The target is a DUF4411 family protein from Lactobacillaceae.

Target sequence: MIGQVERNAFVMDSNSFIEPYRLYYSFDHFPAYWDWLKKMIVSASPSVIVPKVVYNELANSGDRLAKWLSSKEIKPYIYSDYENDTHVWDYYGKIASYIHTSGLYCEPGLSNWDQAGKADPLLIAMAAANKWEIVTREVPNNGLSKKQQTKKEPKIPDVAKVFDVTCVSLFDLEDICGLRIKLPAR

Starting binder: DEESKLVQKAILKAVRVIAGPNKEKIEKAEKLLEKLRKNIGKGKFKNYKAGKKEIDKIIKELDKLIKQ

In silico complex, binder last:
Amino acid sequence: MIGQVERNAFVMDSNSFIEPYRLYYSFDHFPAYWDWLKKMIVSASPSVIVPKVVYNELANSGDRLAKWLSSKEIKPYIYSDYENDTHVWDYYGKIASYIHTSGLYCEPGLSNWDQAGKADPLLIAMAAANKWEIVTREVPNNGLSKKQQTKKEPKIPDVAKVFDVTCVSLFDLEDICGLRIKLPAR
Amino acid sequence: DEESKLVQKAILKAVRVIAGPNKEKIEKAEKLLEKLRKNIGKGKFKNYKAGKKEIDKIIKELDKLIKQ
Repeated sequence: MIGQVERNAFVMDSNSFIEPYRLYYSFDHFPAYWDWLKKMIVSASPSVIVPKVVYNELANSGDRLAKWLSSKEIKPYIYSDYENDTHVWDYYGKIASYIHTSGLYCEPGLSNWDQAGKADPLLIAMAAANKWEIVTREVPNNGLSKKQQTKKEPKIPDVAKVFDVTCVSLFDLEDICGLRIKLPAR
Repeated sequence: DEESKLVQKAILKAVRVIAGPNKEKIEKAEKLLEKLRKNIGKGKFKNYKAGKKEIDKIIKELDKLIKQ
């Protein structure tokens, strides 16, 4: 198809699971949302990607979201292959270098991404390596300037743009992937 | 995942040296990153004990470069 861009895979950050769970789509009132999201996770295309680093942040809480992610239907689809993917780790190194050398960031925010176990730079790395989009609620820092470095931590959309990674909201994902939910009766 | 965290730690320490001013230390850190990259490409995470040992050696060398 001429001019049509395939949008095949979307990696979710942790808040893109937590916020709908807590604020928008309780399991009791919106089971269709969670059934749809499960289908997207187990789908080959379009696909929602749940990286192991995100799974590990969510799975130990003991709440219903953690139990849902740990189910026999979802757990085999948790993405961990990045651990042996040198292309992902090459991007991770480039992102870490960018944060230090861009001239945009200073302490204390600079160190927030210099921590082993921080998911954000790894999400951008895997998205860049695989040409995926990121689902996040983070908004760009409109005040980024080399003239005055920010003390705030890097934001996913600001860094993702540098590496040609598109960020979308959860609601954008719903529109892209054709979610249709009947709202509960009042 | 402790092994993935060790890889992250090694890369972050190498980047800290490379972002610094010392050309000799930069060259050493770049060589250590290439060694790390080779270990990742060989699938060392399948054998965590061996992979951890090699990554720990790299981290130790990077810590020396940072401390100097």

Every complex described here is a computed model, and every binding outcome is a prediction drawn from it.

If the binder takes the swaps D1N, Q8E, L12Q and G43K, the parent sequence is predicted to remain the better binder by far. The variant has no reliable pose. In the parent sequence, D1 forms a salt bridge with target K52, Q8 lies against target W89, Y92 and A116, and L12 meets target Y92, D114 and Q115. Losing the bridge or making these contacts more polar could be costly.

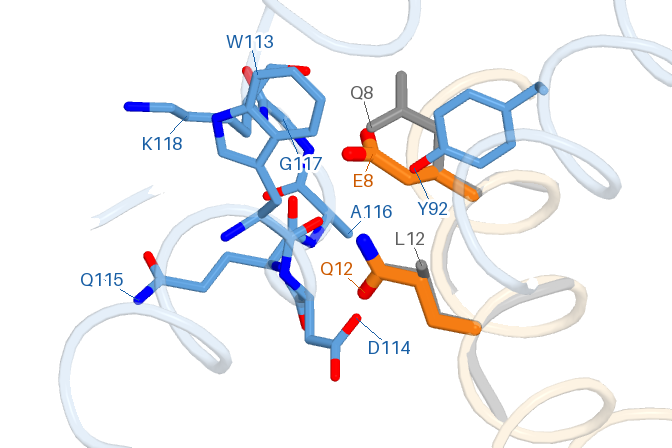
Q8E and L12Q, overlaid on the parent pose near target Y92 and D114 to K118, with old side chains gray, new ones orange and target residues blue. Here and below, any dashes link polar atoms that lie close in one sampled model; the discussion ignores those that don't recur across predictions.

V15I, A19Y, K38E and I58L, applied together, yield a much looser predicted binder, with no dependable placement. V15 and A19, on the binder's first helix, originally sit against the target helix carrying A96, S97 and H100, where larger side chains may not fit. Binder K38 and I58 have no steady target contact to lose.

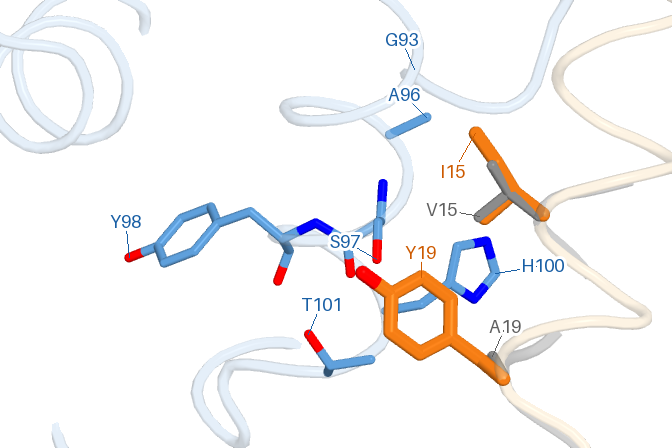
V15I and A19Y, overlaid on the parent pose beside target A96, S97 and H100.

Following S4A, I11N, V15E and I40F, predicted binding is greatly reduced, and the pose is uncertain. In the parent sequence, I11 covers target W89 and Y92, while I40 on the second helix meets target N84, T86 and W89. Polar groups at binder positions 11 and 15 plausibly spoil hydrophobic packing, though no swap is tested separately.

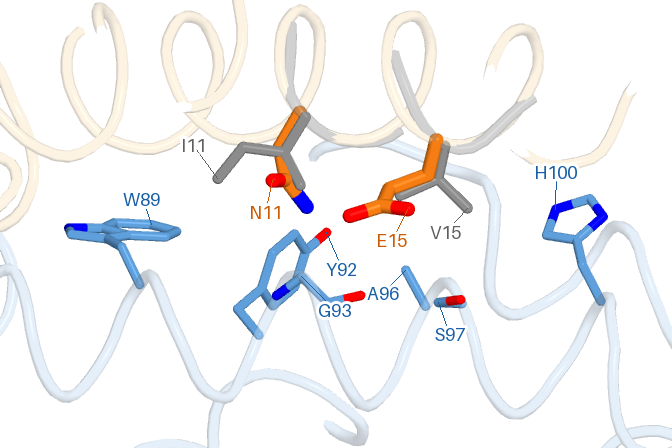
V15E and I11N, overlaid on the parent pose near target W89, Y92, A96 and S97.

If V7I goes ahead, the parent sequence is expected to be outperformed. Both side chains rest on target W89, and isoleucine's extra carbon may cover the indole ring more fully. Binder D1 also shifts from target K52 to N56, easing its approach to the like charge of target E83. This variant becomes the parent sequence.

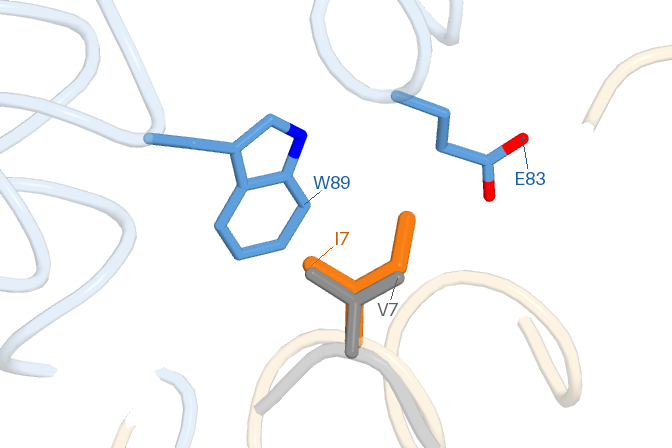
V7I beside target E83 and W89.

E3Q, K5R, Q8T and K46R yield a far weaker binder in the prediction. T8 keeps the contacts with target W89 and Y92 and the hydrogen bond to the target G117 backbone, but loses glutamine's contact with A116 and hydrogen bond to Y92, perhaps for lack of reach. Binder position 5 moves from target G117 to A116, while positions 3 and 46 stay marginal.

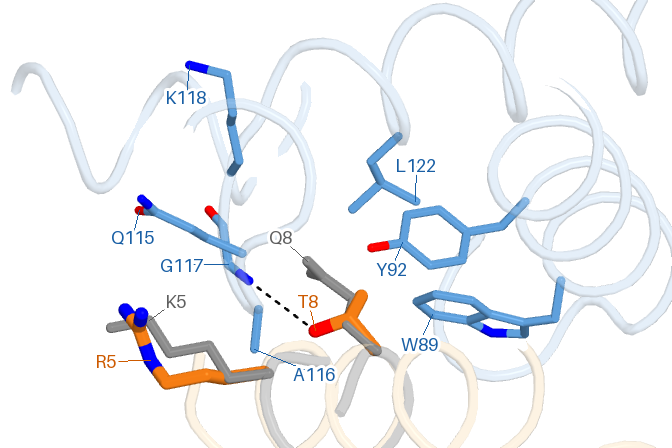
Q8T and K5R among target W89, Y92, A116 and G117.

Following K9E alone, predicted binding drops sharply, and no clear pose emerges. Binder K9 only grazes target A116, so the contacts do not explain the cost of this charge reversal.

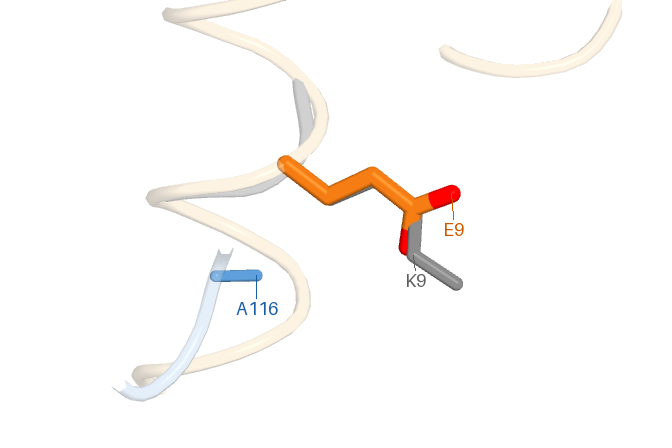
K9E, overlaid on the parent pose next to target A116.

If D1Y, K5N, Q8I and R37N are made, the parent sequence is predicted to stay well ahead. I8 retains glutamine's packing partners, but its hydrocarbon side chain cannot hydrogen-bond to target Y92 or G117. N37 replaces a salt bridge to target D90 with a hydrogen bond and no longer reaches target T86. Binder positions 1 and 5 lose most of their contact, although S4 gains a hydrogen bond to target E83.

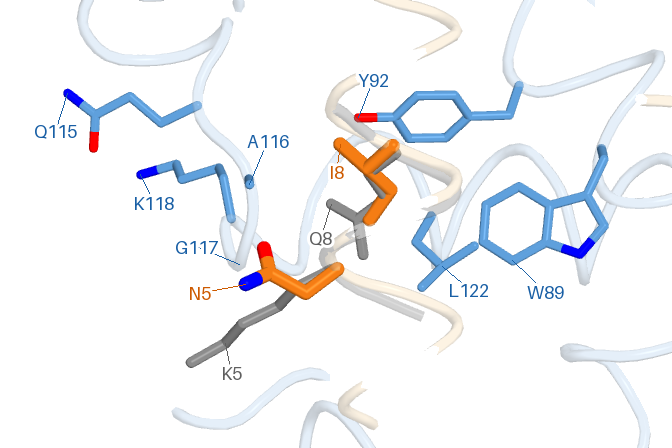
Q8I and K5N near target W89, Y92, A116 and G117.

A19Q and K44A, applied to this binder, yield tighter predicted binding. A19 has no steady contact in the current parent sequence, whereas glutamine reaches target H100 and hydrogen-bonds to the backbone of target S97. Position 44 makes no steady contact before or after, so A19Q is the likelier cause, though it is not isolated. Binder Q8 adds a hydrogen bond to the target K118 backbone, while D1 and S4 ease away from target N56 and E83. Both swaps carry forward.

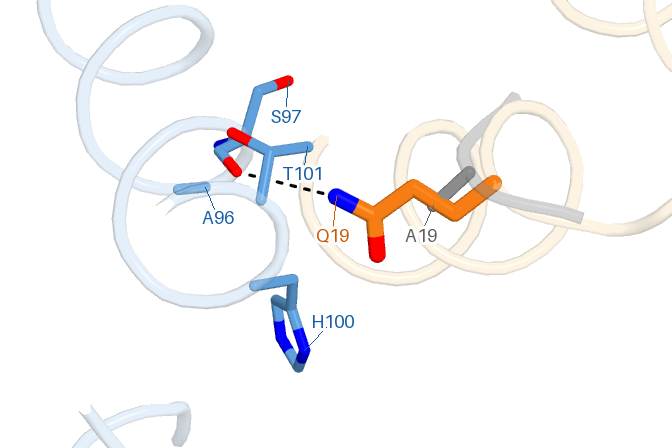
A19Q beside target A96, S97, H100 and T101.

Following Q8F, modelled binding is much weaker, with no trustworthy pose. Glutamine fits among target W89, Y92 and A116 while bonding to the backbone of target G117 and K118. A phenyl ring cannot supply those bonds and may be too bulky for the space.

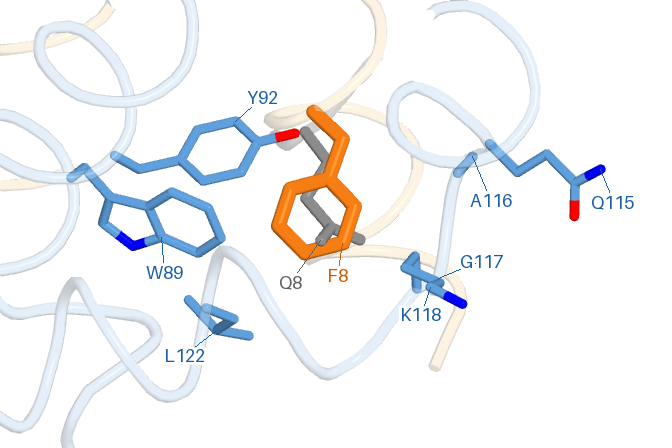
Q8F among target W89, Y92 and A116 to K118.

If I7V, K9F, L12V and K46P go in, the parent sequence keeps a wide lead in predicted binding. V7 still meets target W89 but undoes the earlier favorable swap, and the shorter V12 keeps target Y92 and D114 while losing Q115. F9 settles on target A116 as binder Q8 loses that contact. New contacts from binder F45 to target E83 and N84 apparently do not compensate.

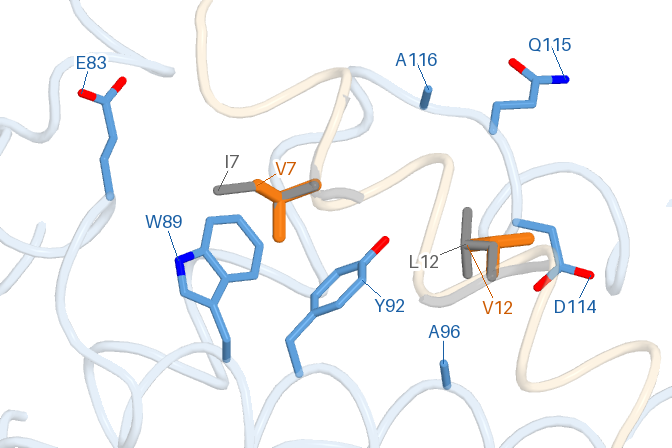
L12V and I7V with target W89, Y92, D114 and Q115.

D1V, E3K, K5P and L12E yield a binder expected to be much looser, and its placement is unresolved. Proline may disturb the first helix where K5 leans on target A116 and G117. Glutamate at position 12 would put a negative charge beside target D114, in place of leucine's nonpolar surface.

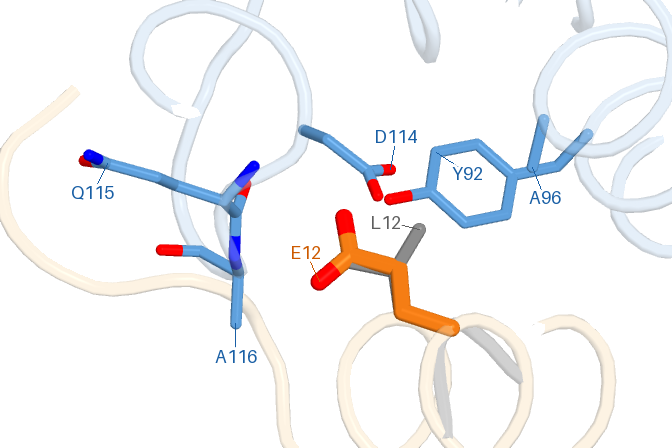
L12E, overlaid on the parent pose near target Y92, D114 and Q115.

Following D1Y and Q19R, computed binding falls steeply, and the model gives no firm pose. Binder D1 only brushes the target, whereas Q19 engages target S97 and H100. The longer, charged arginine may not reproduce that fit, but D1Y could also be responsible.

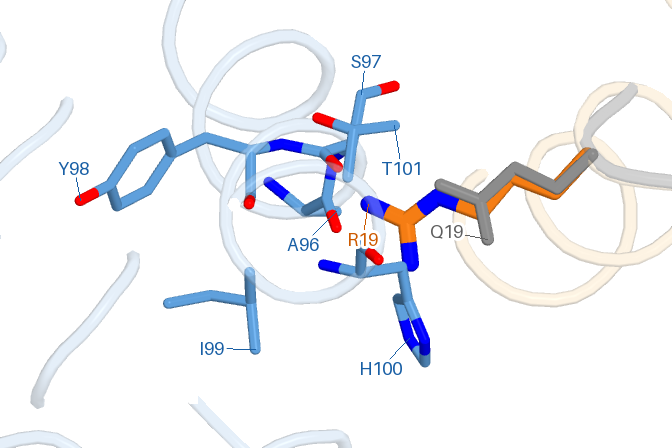
Q19R, overlaid on the parent pose beside target S97 and H100.

If Q8F and V15N are combined, the parent sequence is expected to bind far better. The variant cannot be placed reliably. Q8F is already damaging alone, so the result says little about putting a polar asparagine against target A96 and S97.

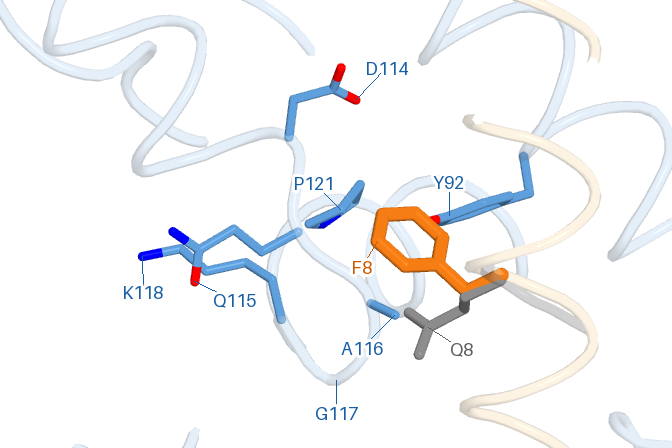
Q8F, overlaid on the parent pose near target Y92 and A116 to K118.

D1E, I7V, V15Y and I40M yield much looser predicted binding. M40 keeps target W89 but loses N84 and T86, suggesting that branched isoleucine fills this spot better. Y15 trades target A96 for G93, V7 again offers target W89 a smaller side chain, and E1 stays peripheral. Binder Q8 also loses its bond to target K118.

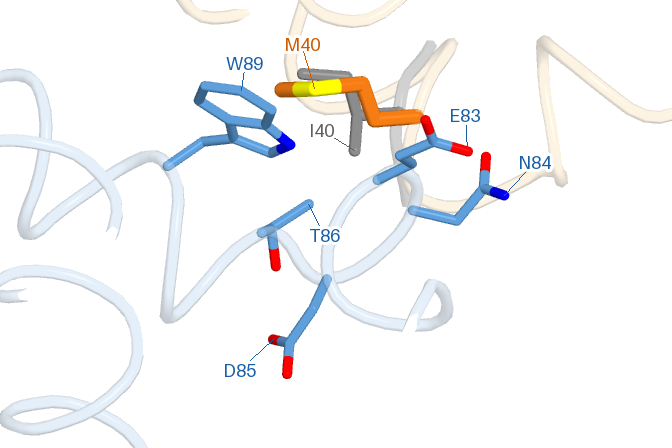
I40M beside target N84, T86 and W89.

Following D1S, S4V, K9E and N39I, predicted binding is enhanced. V4 adds nonpolar bulk and contacts target E83 as well as W89. D1S removes a negative charge near target E83, and binder E3 no longer sits close to that acid, so reduced repulsion may help too. I39 has no steady target contact. E9 just skims target A116, and the contacts do not show why it is tolerated here after failing alone. All four swaps join the parent sequence.

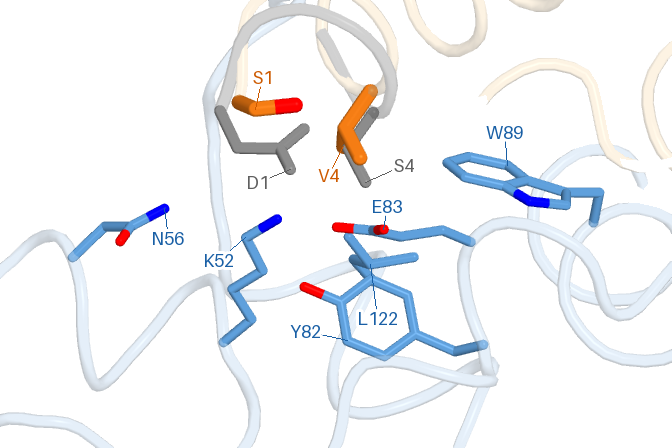
S4V and D1S near target K52, N56, E83 and W89.

If Q8D and I40S go ahead, the parent sequence is predicted to be much the stronger binder, and the variant finds no settled pose. Aspartate is shorter than glutamine and lacks its hydrogen-bond donor, while serine gives up most of the surface that I40 lays against target N84, T86 and W89. Either loss could matter.

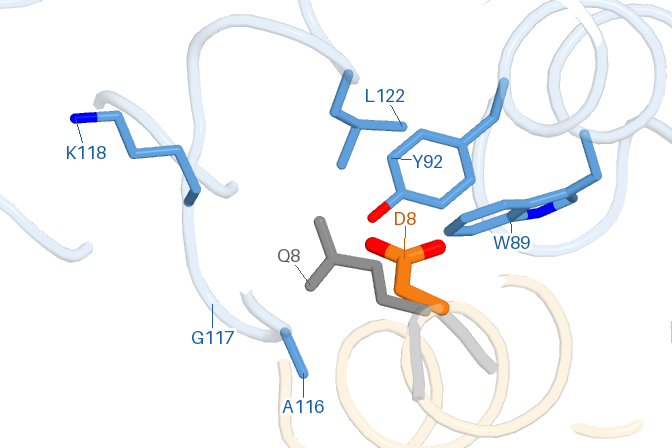
Q8D, overlaid on the parent pose among target W89, Y92, G117 and K118.

The best design overall carries D1S, S4V, V7I, K9E, A19Q, N39I and K44A. Its interface is modelled with confidence, and it is predicted to bind far better than the starting binder.

Final binder: SEEVKLIQEAILKAVRVIQGPNKEKIEKAEKLLEKLRKIIGKGAFKNYKAGKKEIDKIIKELDKLIKQ

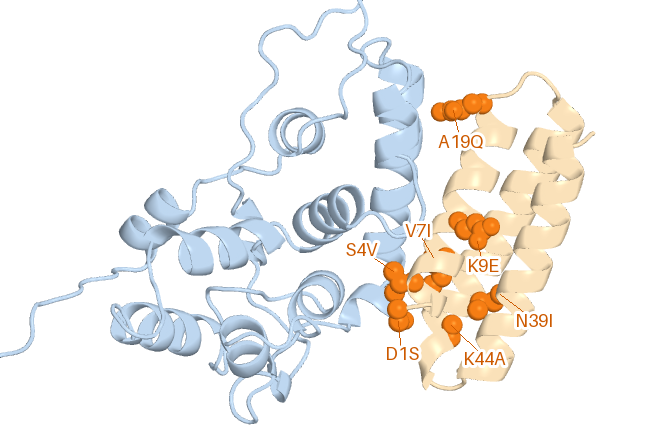
The final complex, with the target pale blue, the binder pale orange and side chains that differ from the start as orange spheres.

The predictions favor a binder that covers target W89 and Y92 with aliphatic side chains: V4, I7, I11 and L12 on the first helix and I40 on the second. Of these, only the preference for isoleucine over valine at position 7 is shown by a lone swap. Within that patch they favor glutamine at position 8, which touches both rings and hydrogen-bonds to the target backbone at G117 and K118. Every variant that replaces it fares much worse.

Around this core, the favored design has a compact V15 against target A96 and S97, Q19 reaching target S97 and H100, K5 against target G117, and R37 paired with target D90. The predictions argue against replacing Q8. More tentatively, since these swaps come in groups, they also disfavor polar or shorter side chains in the aliphatic patch, bulky ones at positions 15 and 19, proline in the first helix, and negative charge close to target E83.